# Editing an antibody Fv against an HD-GYP domain-containing protein

The target is an HD-GYP domain-containing protein from Betaproteobacteria: MDGKGYPRGLTREQMSVPARMMGIADIFEALTARDRPYKKAKTLSESLFILGKMKNDNHIDPDVFDLFIREKIYLDYAKQFLEPEQLDEVDESKIPGYAP

The starting Fv, numbered sequentially along each chain: VH: QVQLQQSGAELMNPGASVKISCKSTGYNFILYDIEWVKQRPGHGLEWMGEIDTYLGEINHNEKFKGKAIFTADASSNTAYMELSSLTSEDSAVYYCARRRKKSPSPMDYWGQGTLVTVSA VL: DVLMTQTPLSLPVSLGDQASISCRSSQTSEYYSMSDYLEWYLQKPGQSPKLLIYKASNRYSGVPDRVSGSGSGTDFTLKISRVEAEDLGVYYCFQSLQLPLTFGGGTKLEIK

This is the structural model for those sequences.
Amino acid sequence: MDGKGYPRGLTREQMSVPARMMGIADIFEALTARDRPYKKAKTLSESLFILGKMKNDNHIDPDVFDLFIREKIYLDYAKQFLEPEQLDEVDESKIPGYAP
Amino acid sequence: QVQLQQSGAELMNPGASVKISCKSTGYNFILYDIEWVKQRPGHGLEWMGEIDTYLGEINHNEKFKGKAIFTADASSNTAYMELSSLTSEDSAVYYCARRRKKSPSPMDYWGQGTLVTVSA
Amino acid sequence: DVLMTQTPLSLPVSLGDQASISCRSSQTSEYYSMSDYLEWYLQKPGQSPKLLIYKASNRYSGVPDRVSGSGSGTDFTLKISRVEAEDLGVYYCFQSLQLPLTFGGGTKLEIK
């Protein structure tokens, strides 16, 4: 019952959401990472602004982008991995392409 | 199948300019920086600089600031390097390579190289 | 600039020999370890460089077990336990810790 069979088949949305979210998480991590010592890592608000521009430029999935912001997934990452000086104030209304 | 395909060899007059392209396929271009590396005949490898493929932010080897201009077009998955005021010192093979923006990451895929020859 | 000094410049070997190539950086960082930013590349005649080792000791996919990297601080070594014809070429170490990013001068592994 593989391929189109339902015990192993998932709906497109179920299978694609985790994979599409990994794409946006990879970009967000690249913007905020401090593991290239000669590059200035972006702050939280700067990274979200850039993600919004990328969404408007069709580089990331708009539904996944909306979910990443609406469900505060960026905040879970920020609390775990960003340095205190990167954790600036986020005004979601100023994120390009996001409508709460 | 990740590929970086560079434009073909160039034979140039002194004082001219040349623009080399590096077209990427098989991966998400905006997750990577593009590195540029010079190799003169009989010499080793020399890092020239890198460009952020979405933001256009550049880190130069200071030696090449003013000689090389880096650009990238995220919509076409293509990075470019323009060399100006060519002299015989610019005769070399030029490579592009990708480096993942996340984590300290190596140059895991390289273009095939573009030979630039500047006539004497 | 971080100077990456490779020795020897030329390493003639017989097939089956062990080969050892040294790379020394002129500096490191208080907060970052050079070993996390130390890479090895092989360039065969007429080809683009190919990644062998990253983070000083991690073999890239497809690189045979006979090729290994080690070292810490400012001193790094690439070893080939039994040289085969496909190992011949010029080996470069590379640091990505500090601008400008720099290659070592290269070590040519060749048949004597």

All structures and binding effects here are computed predictions, not measurements.

## Heavy-chain Ser103Gly

Heavy-chain Ser103, in CDR-H3, hydrogen-bonds through its backbone to target Asp35. The Ser103Gly variant's predicted affinity increases, and it becomes the working design. Glycine only grazes target Asp35 and Arg36, and a few contacts elsewhere disappear. The contacts don't explain the gain, though glycine may let the loop bend more comfortably.

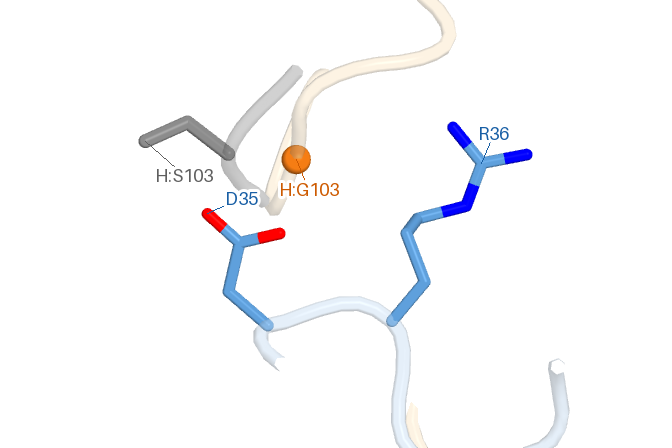
Heavy-chain Ser103Gly near target Asp35 and Arg36, with the old side chain gray, the new one orange and target residues blue. In every panel, a dashed line is a polar contact in that particular model; the discussion ignores those that don't recur across predictions.

## Heavy-chain Tyr54Glu + Lys102Arg + light-chain Leu97Ile

Heavy-chain Tyr54, in CDR-H2, lies against target Ile50, Met54 and His59, hydrogen-bonding to Asp57 and the backbone of Lys53 and Met54. Heavy-chain Lys102 pairs with target Glu29, and light-chain Leu97 touches target Pro37.

With these edits, the modelled complex seems far more loosely bound. Arg102 and Ile97 preserve their predecessors' contacts. Glu54 hydrogen-bonds to target His59 but loses the tyrosine's bonds and puts negative charge beside Asp57, making it the likeliest cause.

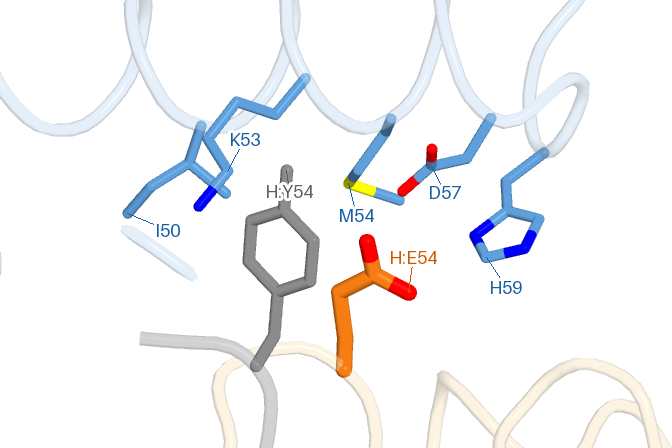
Heavy-chain Tyr54Glu with target Ile50, Lys53, Met54, Asp57 and His59.

## Light-chain Leu97Ile

Light-chain Leu97, in CDR-L3, rests on target Pro37. Relative to the working design, Leu97Ile alone gives a roughly equivalent predicted binder and is not kept. Isoleucine covers the same proline, which apparently accepts either hydrophobic shape.

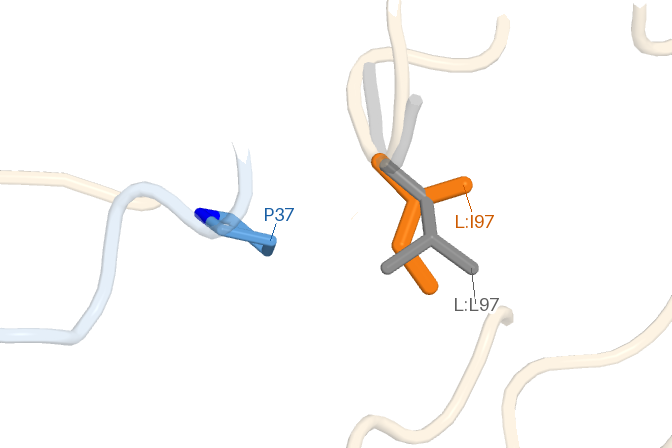
Light-chain Leu97Ile beside target Pro37.

## Heavy-chain Leu31Ile + Glu50Ser + Tyr54Trp + Pro104Arg

In the heavy chain, Leu31 touches target Ile27, Pro104 touches target Asp35, and Tyr54 holds its hydrogen-bond network. Glu50 forms a salt bridge with target Arg36 and a hydrogen bond with Tyr38.

Predicted affinity falls sharply with these edits. Ile31 and Arg104 keep the same partners, but Ser50 makes no stable contact, and Trp54 packs without hydrogen bonding. Lost polar contacts at both CDR-H2 positions probably contribute.

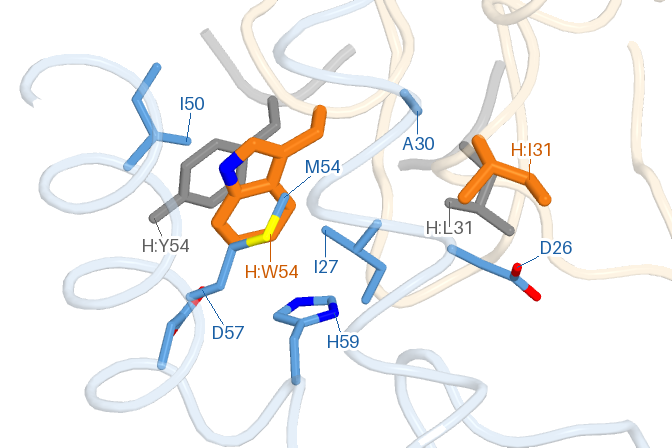
Heavy-chain Tyr54Trp and Leu31Ile with target residues including Ile27, Met54, Asp57 and His59.

## Heavy-chain Phe29Ile + Gly103Ser + light-chain Met34Leu + Ser96Gly

Heavy-chain Phe29 and light-chain Met34 make no lasting target contact. Heavy-chain Gly103 skims target Asp35 and Arg36, and light-chain Ser96 skims target Tyr38.

These edits likely make a looser binder than the working design. Ser103 regains its bond to target Asp35, while heavy-chain Pro104 loses contact there. The result fits the earlier preference for glycine, although the other edits could affect loop support.

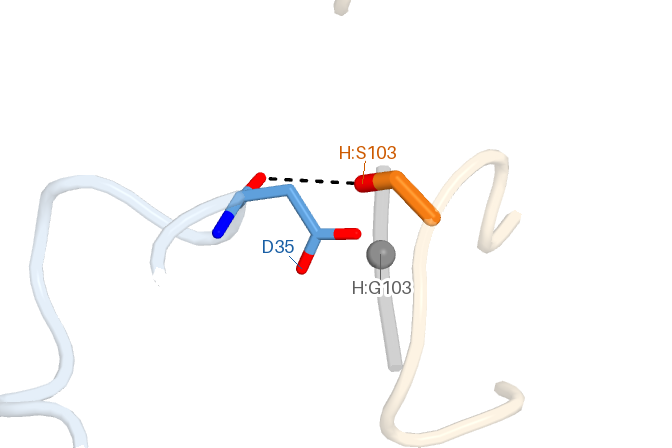
Heavy-chain Gly103Ser near target Asp35, with the old binder laid onto the new pose.

## Heavy-chain Glu50Phe + Tyr54His + Asn59Leu + light-chain Tyr32Pro

Heavy-chain Glu50 and Asn59 both meet target Tyr38, and heavy-chain Tyr54 sits against target Met54. Light-chain Tyr32 touches target Pro37 and hydrogen-bonds to the Arg34 backbone.

The combination is a large predicted loss for binding. The variant cannot be placed reliably on the target, so its contacts are unreadable. Disturbing several anchors at once may be too much.

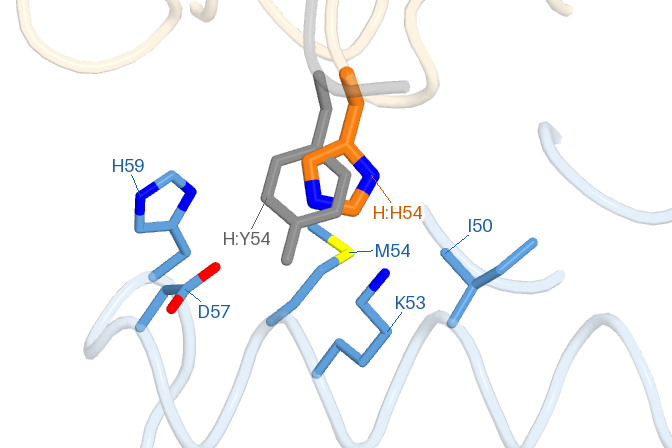
Heavy-chain Tyr54His with target Ile50, Lys53, Met54, Asp57 and His59.

## Heavy-chain Pro104Leu

Heavy-chain Pro104 leans on target Asp35. The Pro104Leu variant's predicted affinity is about maintained, and the working design stands. Leucine makes the same contact, while hydrogen bonds elsewhere are gained and lost. Proline's rigidity seems dispensable here.

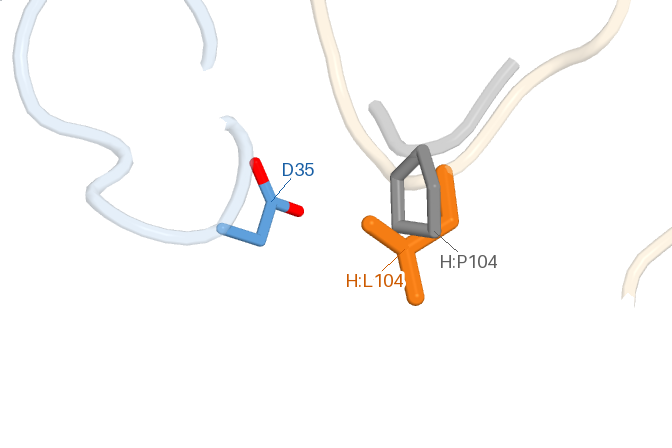
Heavy-chain Pro104Leu beside target Asp35.

## Heavy-chain Arg99Leu

Heavy-chain Arg99 hydrogen-bonds to target Tyr38 but sits close to the like-charged target Arg36. With Arg99Leu, the modelled complex seems about as tightly bound, and the edit is not kept. Leucine packs against that arginine without repulsion, but heavy-chain Asp33 and Glu50 lose their salt bridges to it, so the effects may cancel.

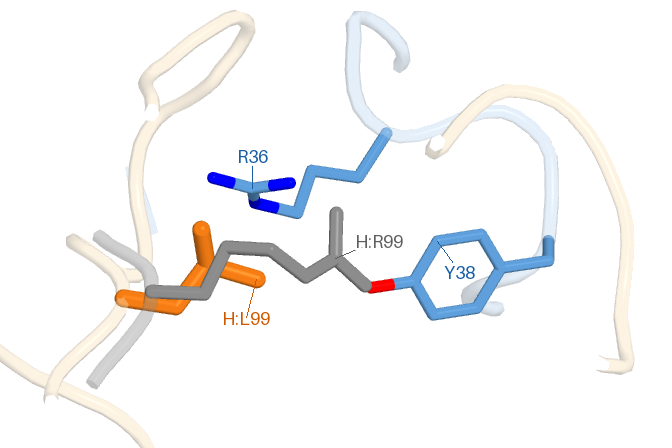
Heavy-chain Arg99Leu with target Arg36 and Tyr38.

## Heavy-chain Arg99Leu + Lys102Ala + light-chain Leu97Ile

Heavy-chain Arg99 again starts beside target Arg36, heavy-chain Lys102 is salt-bridged to target Glu29, and light-chain Leu97 touches target Pro37.

Relative to the working design, these edits make a better predicted binder, and all three are carried forward. Leu99 and Ile97 pack as they did singly. Ala102 still touches target Glu29, whose salt bridge passes to heavy-chain Arg100. Since the other edits were neutral alone, the alanine may help by making room, but it could depend on them.

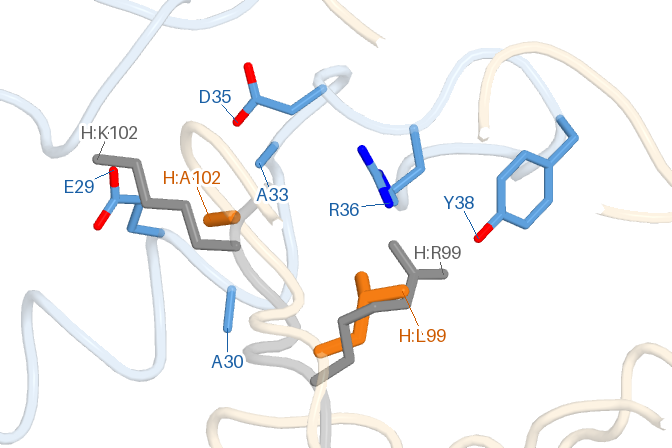
Heavy-chain Lys102Ala and Arg99Leu with target residues including Glu29, Arg36 and Tyr38.

## Heavy-chain Ile30Tyr + Ser105Glu + light-chain Lys55Asp

Heavy-chain Ile30, in CDR-H1, nestles against target Ile27, Met54 and His59. Heavy-chain Ser105 brushes target Arg36, and light-chain Lys55 has no consistent partner.

Predicted affinity falls steeply. Tyr30 hydrogen-bonds to target His59 but leaves Ile27, and heavy-chain Tyr54 loses its packing on that histidine. Glu105 adds a backbone bond to target Arg36. The larger ring at position 30 may crowd the patch, though the charge changes could also matter.

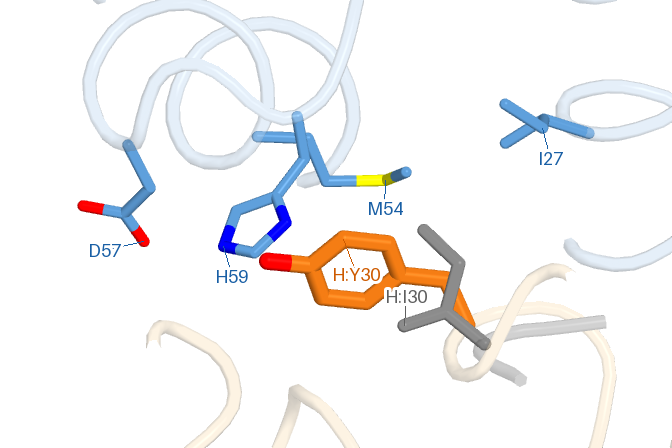
Heavy-chain Ile30Tyr with target Ile27, Met54, Asp57 and His59.

## Heavy-chain Asp33Trp + Leu55Ala + Ala102Ser + light-chain Leu101Phe

Heavy-chain Asp33 pairs with target Lys39, while heavy-chain Leu55 and Ala102 touch target Ile50 and Glu29, respectively. Light-chain Leu101 lies against target Tyr38.

These edits likely make a much looser binder. Trp33 and Phe101 both reach target Arg36, and Ser102 hydrogen-bonds to target Glu29. Those additions apparently cannot repay the lost salt bridge and the hydrophobic contact that Ala55 gives up.

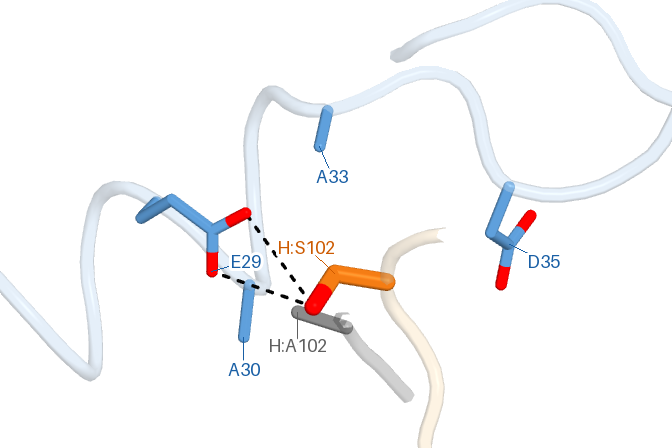
Heavy-chain Ala102Ser with target Glu29, Ala30, Ala33 and Asp35.

## Heavy-chain Tyr54Ile + light-chain Tyr37Leu + Leu101Gln

Heavy-chain Tyr54 bonds to target Lys53, Met54 and Asp57. Light-chain Tyr37 covers target Pro37 and hydrogen-bonds to the Asp35 backbone, and light-chain Leu101 meets target Tyr38.

The set is a large predicted loss for binding. Ile54 touches only target Leu31, and Leu37 keeps the packing without the hydrogen bond. Gln101 gains a bond to target Tyr38, probably too little to replace both tyrosines.

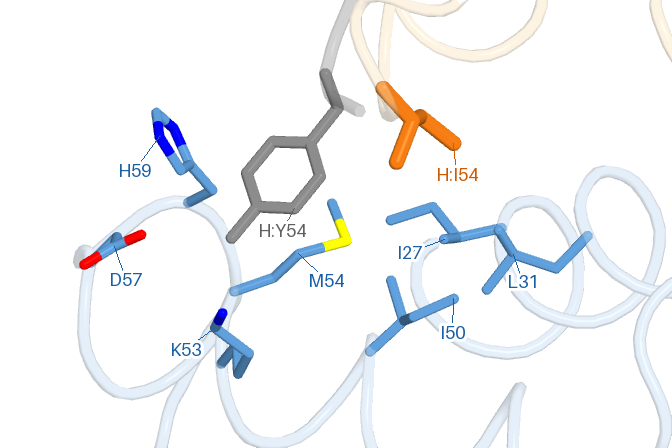
Heavy-chain Tyr54Ile with target residues including Leu31, Ile50, Met54 and Asp57.

## Heavy-chain Tyr54Phe + Ser105Thr + light-chain Leu99Val + Leu101Tyr

Heavy-chain Tyr54 supplies both packing and hydrogen bonds around target Met54, and heavy-chain Ser105 grazes target Arg36. Light-chain Leu99 and Leu101 rest against target Tyr38.

This variant's predicted affinity decreases greatly. Val99 and Tyr101 stay on target Tyr38, and Thr105 bonds through its backbone to target Arg36. Phe54 retains the ring's packing but none of the hydrogen bonds. That suggests the hydroxyl matters, although the edit is not isolated.

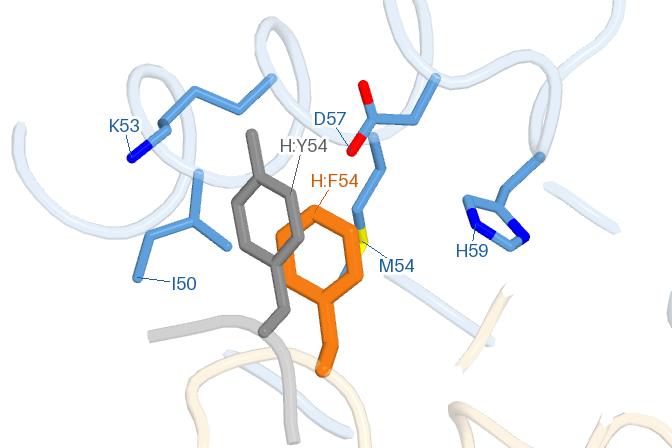
Heavy-chain Tyr54Phe with target Ile50, Lys53, Met54, Asp57 and His59.

## Heavy-chain Ile30Gly + Glu50Thr + Gly103Phe

In the heavy chain, Ile30 contacts target Ile27, Met54 and His59, Glu50 hydrogen-bonds to target Tyr38, and the Gly103 backbone now bonds to target Asp35.

With these edits, the modelled complex seems far more loosely bound. The pose shifts, Gly30 and Thr50 hardly reach the target, and Phe103 lies against target Asp35. Even unedited heavy-chain Tyr54 loses its bonds to the target backbone, suggesting that it relies on other residues for positioning.

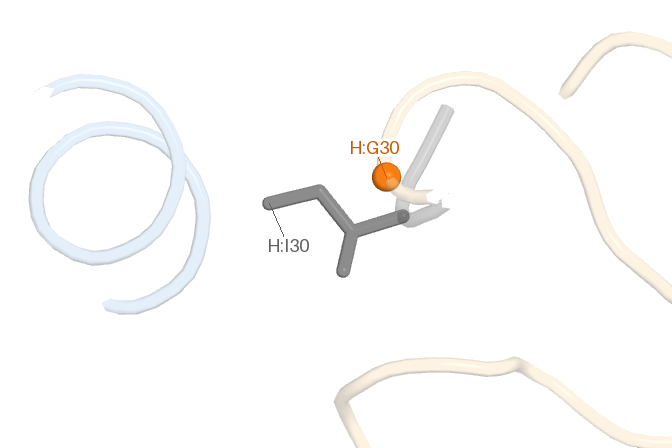
Heavy-chain Ile30Gly, with the old binder laid onto the new pose and no target residue close enough to draw.

## Heavy-chain Tyr54Gln + Lys101Gly + light-chain Leu99Phe

Heavy-chain Tyr54 spans target Ile50, Met54 and His59, heavy-chain Lys101 touches target Ala30, and light-chain Leu99 touches target Tyr38.

Relative to the working design, these edits make a far poorer predicted binder. No trustworthy pose emerges, so contacts cannot assign the cause. Glutamine can hydrogen-bond but lacks tyrosine's broad ring, which may contribute.

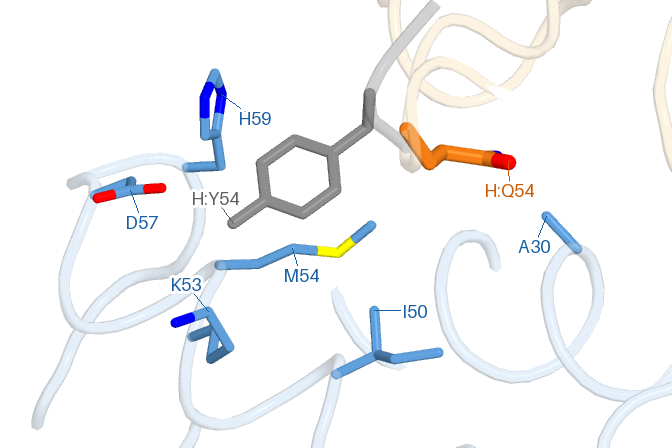
Heavy-chain Tyr54Gln, laid onto the earlier design's pose, with target residues including Ile50, Met54, Asp57 and His59.

## Heavy-chain Pro104Leu + Ser105Asp + Met107Leu + light-chain Ser96Thr

Heavy-chain Pro104 now has no stable target contact, nor does heavy-chain Met107. Heavy-chain Ser105 skims target Arg36, and light-chain Ser96 skims target Arg36, Pro37 and Tyr38.

Predicted affinity rises, and all four edits join the working design. Leu104 packs against target Asp35, and the Asp105 backbone bonds to target Arg36. Leu107 and Thr96 add no contacts, and heavy-chain Glu50 lets go of target Tyr38. CDR-H3 may fit better overall, but no single edit earns the credit: Pro104Leu was neutral earlier, and Glu105 and Thr105 made the same bond in losing variants.

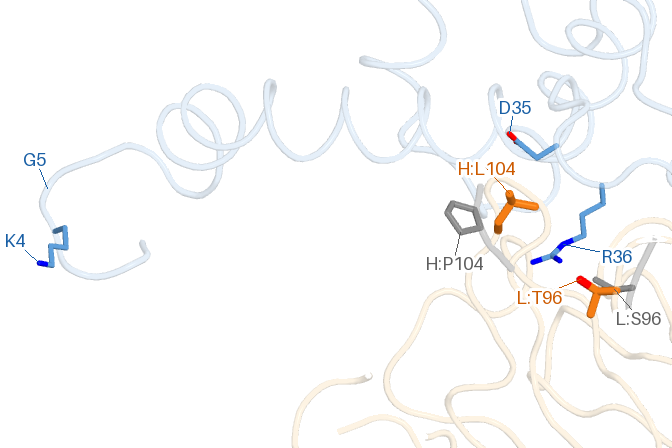
Light-chain Ser96Thr and heavy-chain Pro104Leu with target residues including Asp35 and Arg36.

## What the target wants from a binder

The best design carries heavy-chain Arg99Leu + Lys102Ala + Ser103Gly + Pro104Leu + Ser105Asp + Met107Leu and light-chain Ser96Thr + Leu97Ile. It has a confidently modelled interface and is predicted to bind far better than the starting Fv.

Its sequence is: VH: QVQLQQSGAELMNPGASVKISCKSTGYNFILYDIEWVKQRPGHGLEWMGEIDTYLGEINHNEKFKGKAIFTADASSNTAYMELSSLTSEDSAVYYCARLRKAGLDPLDYWGQGTLVTVSA VL: DVLMTQTPLSLPVSLGDQASISCRSSQTSEYYSMSDYLEWYLQKPGQSPKLLIYKASNRYSGVPDRVSGSGSGTDFTLKISRVEAEDLGVYYCFQTIQLPLTFGGGTKLEIK

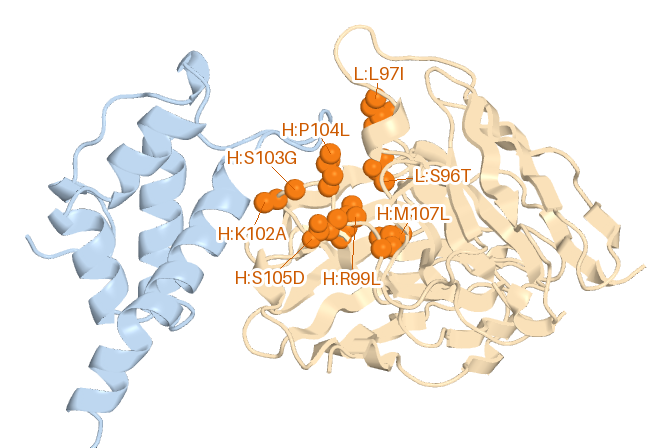
The final complex, with the target pale blue, the binder pale orange and side chains that differ from the start as orange spheres.

Against the target's helices, the predictions favor heavy-chain Tyr54, whose ring covers target Ile50, Met54 and His59 and whose hydroxyl can hydrogen-bond. Every variant replacing it fares far worse, though always with other edits. Aliphatic heavy-chain Ile30, Leu31 and Leu55 complete the packing on target Ile27, Ile50 and Met54.

Along the target loop from Asp35 to Lys42, they favor acids facing the lysines: heavy-chain Asp33 and Glu50 for target Lys39, and heavy-chain Glu57 for target Lys42. Light-chain Tyr32 and Tyr37 cover target Pro37, and light-chain Leu99 and Leu101 cover target Tyr38.

In CDR-H3, the predictions favor small residues at 102 and 103, arginine at 100 for target Glu29, and backbone hydrogen bonds to target Asp35 and Arg36, with leucines at 99 and 104 packing alongside. They argue against putting an acid beside target Asp57, replacing heavy-chain Asp33 or Glu50 with uncharged residues, or making heavy-chain Ile30 much larger or smaller.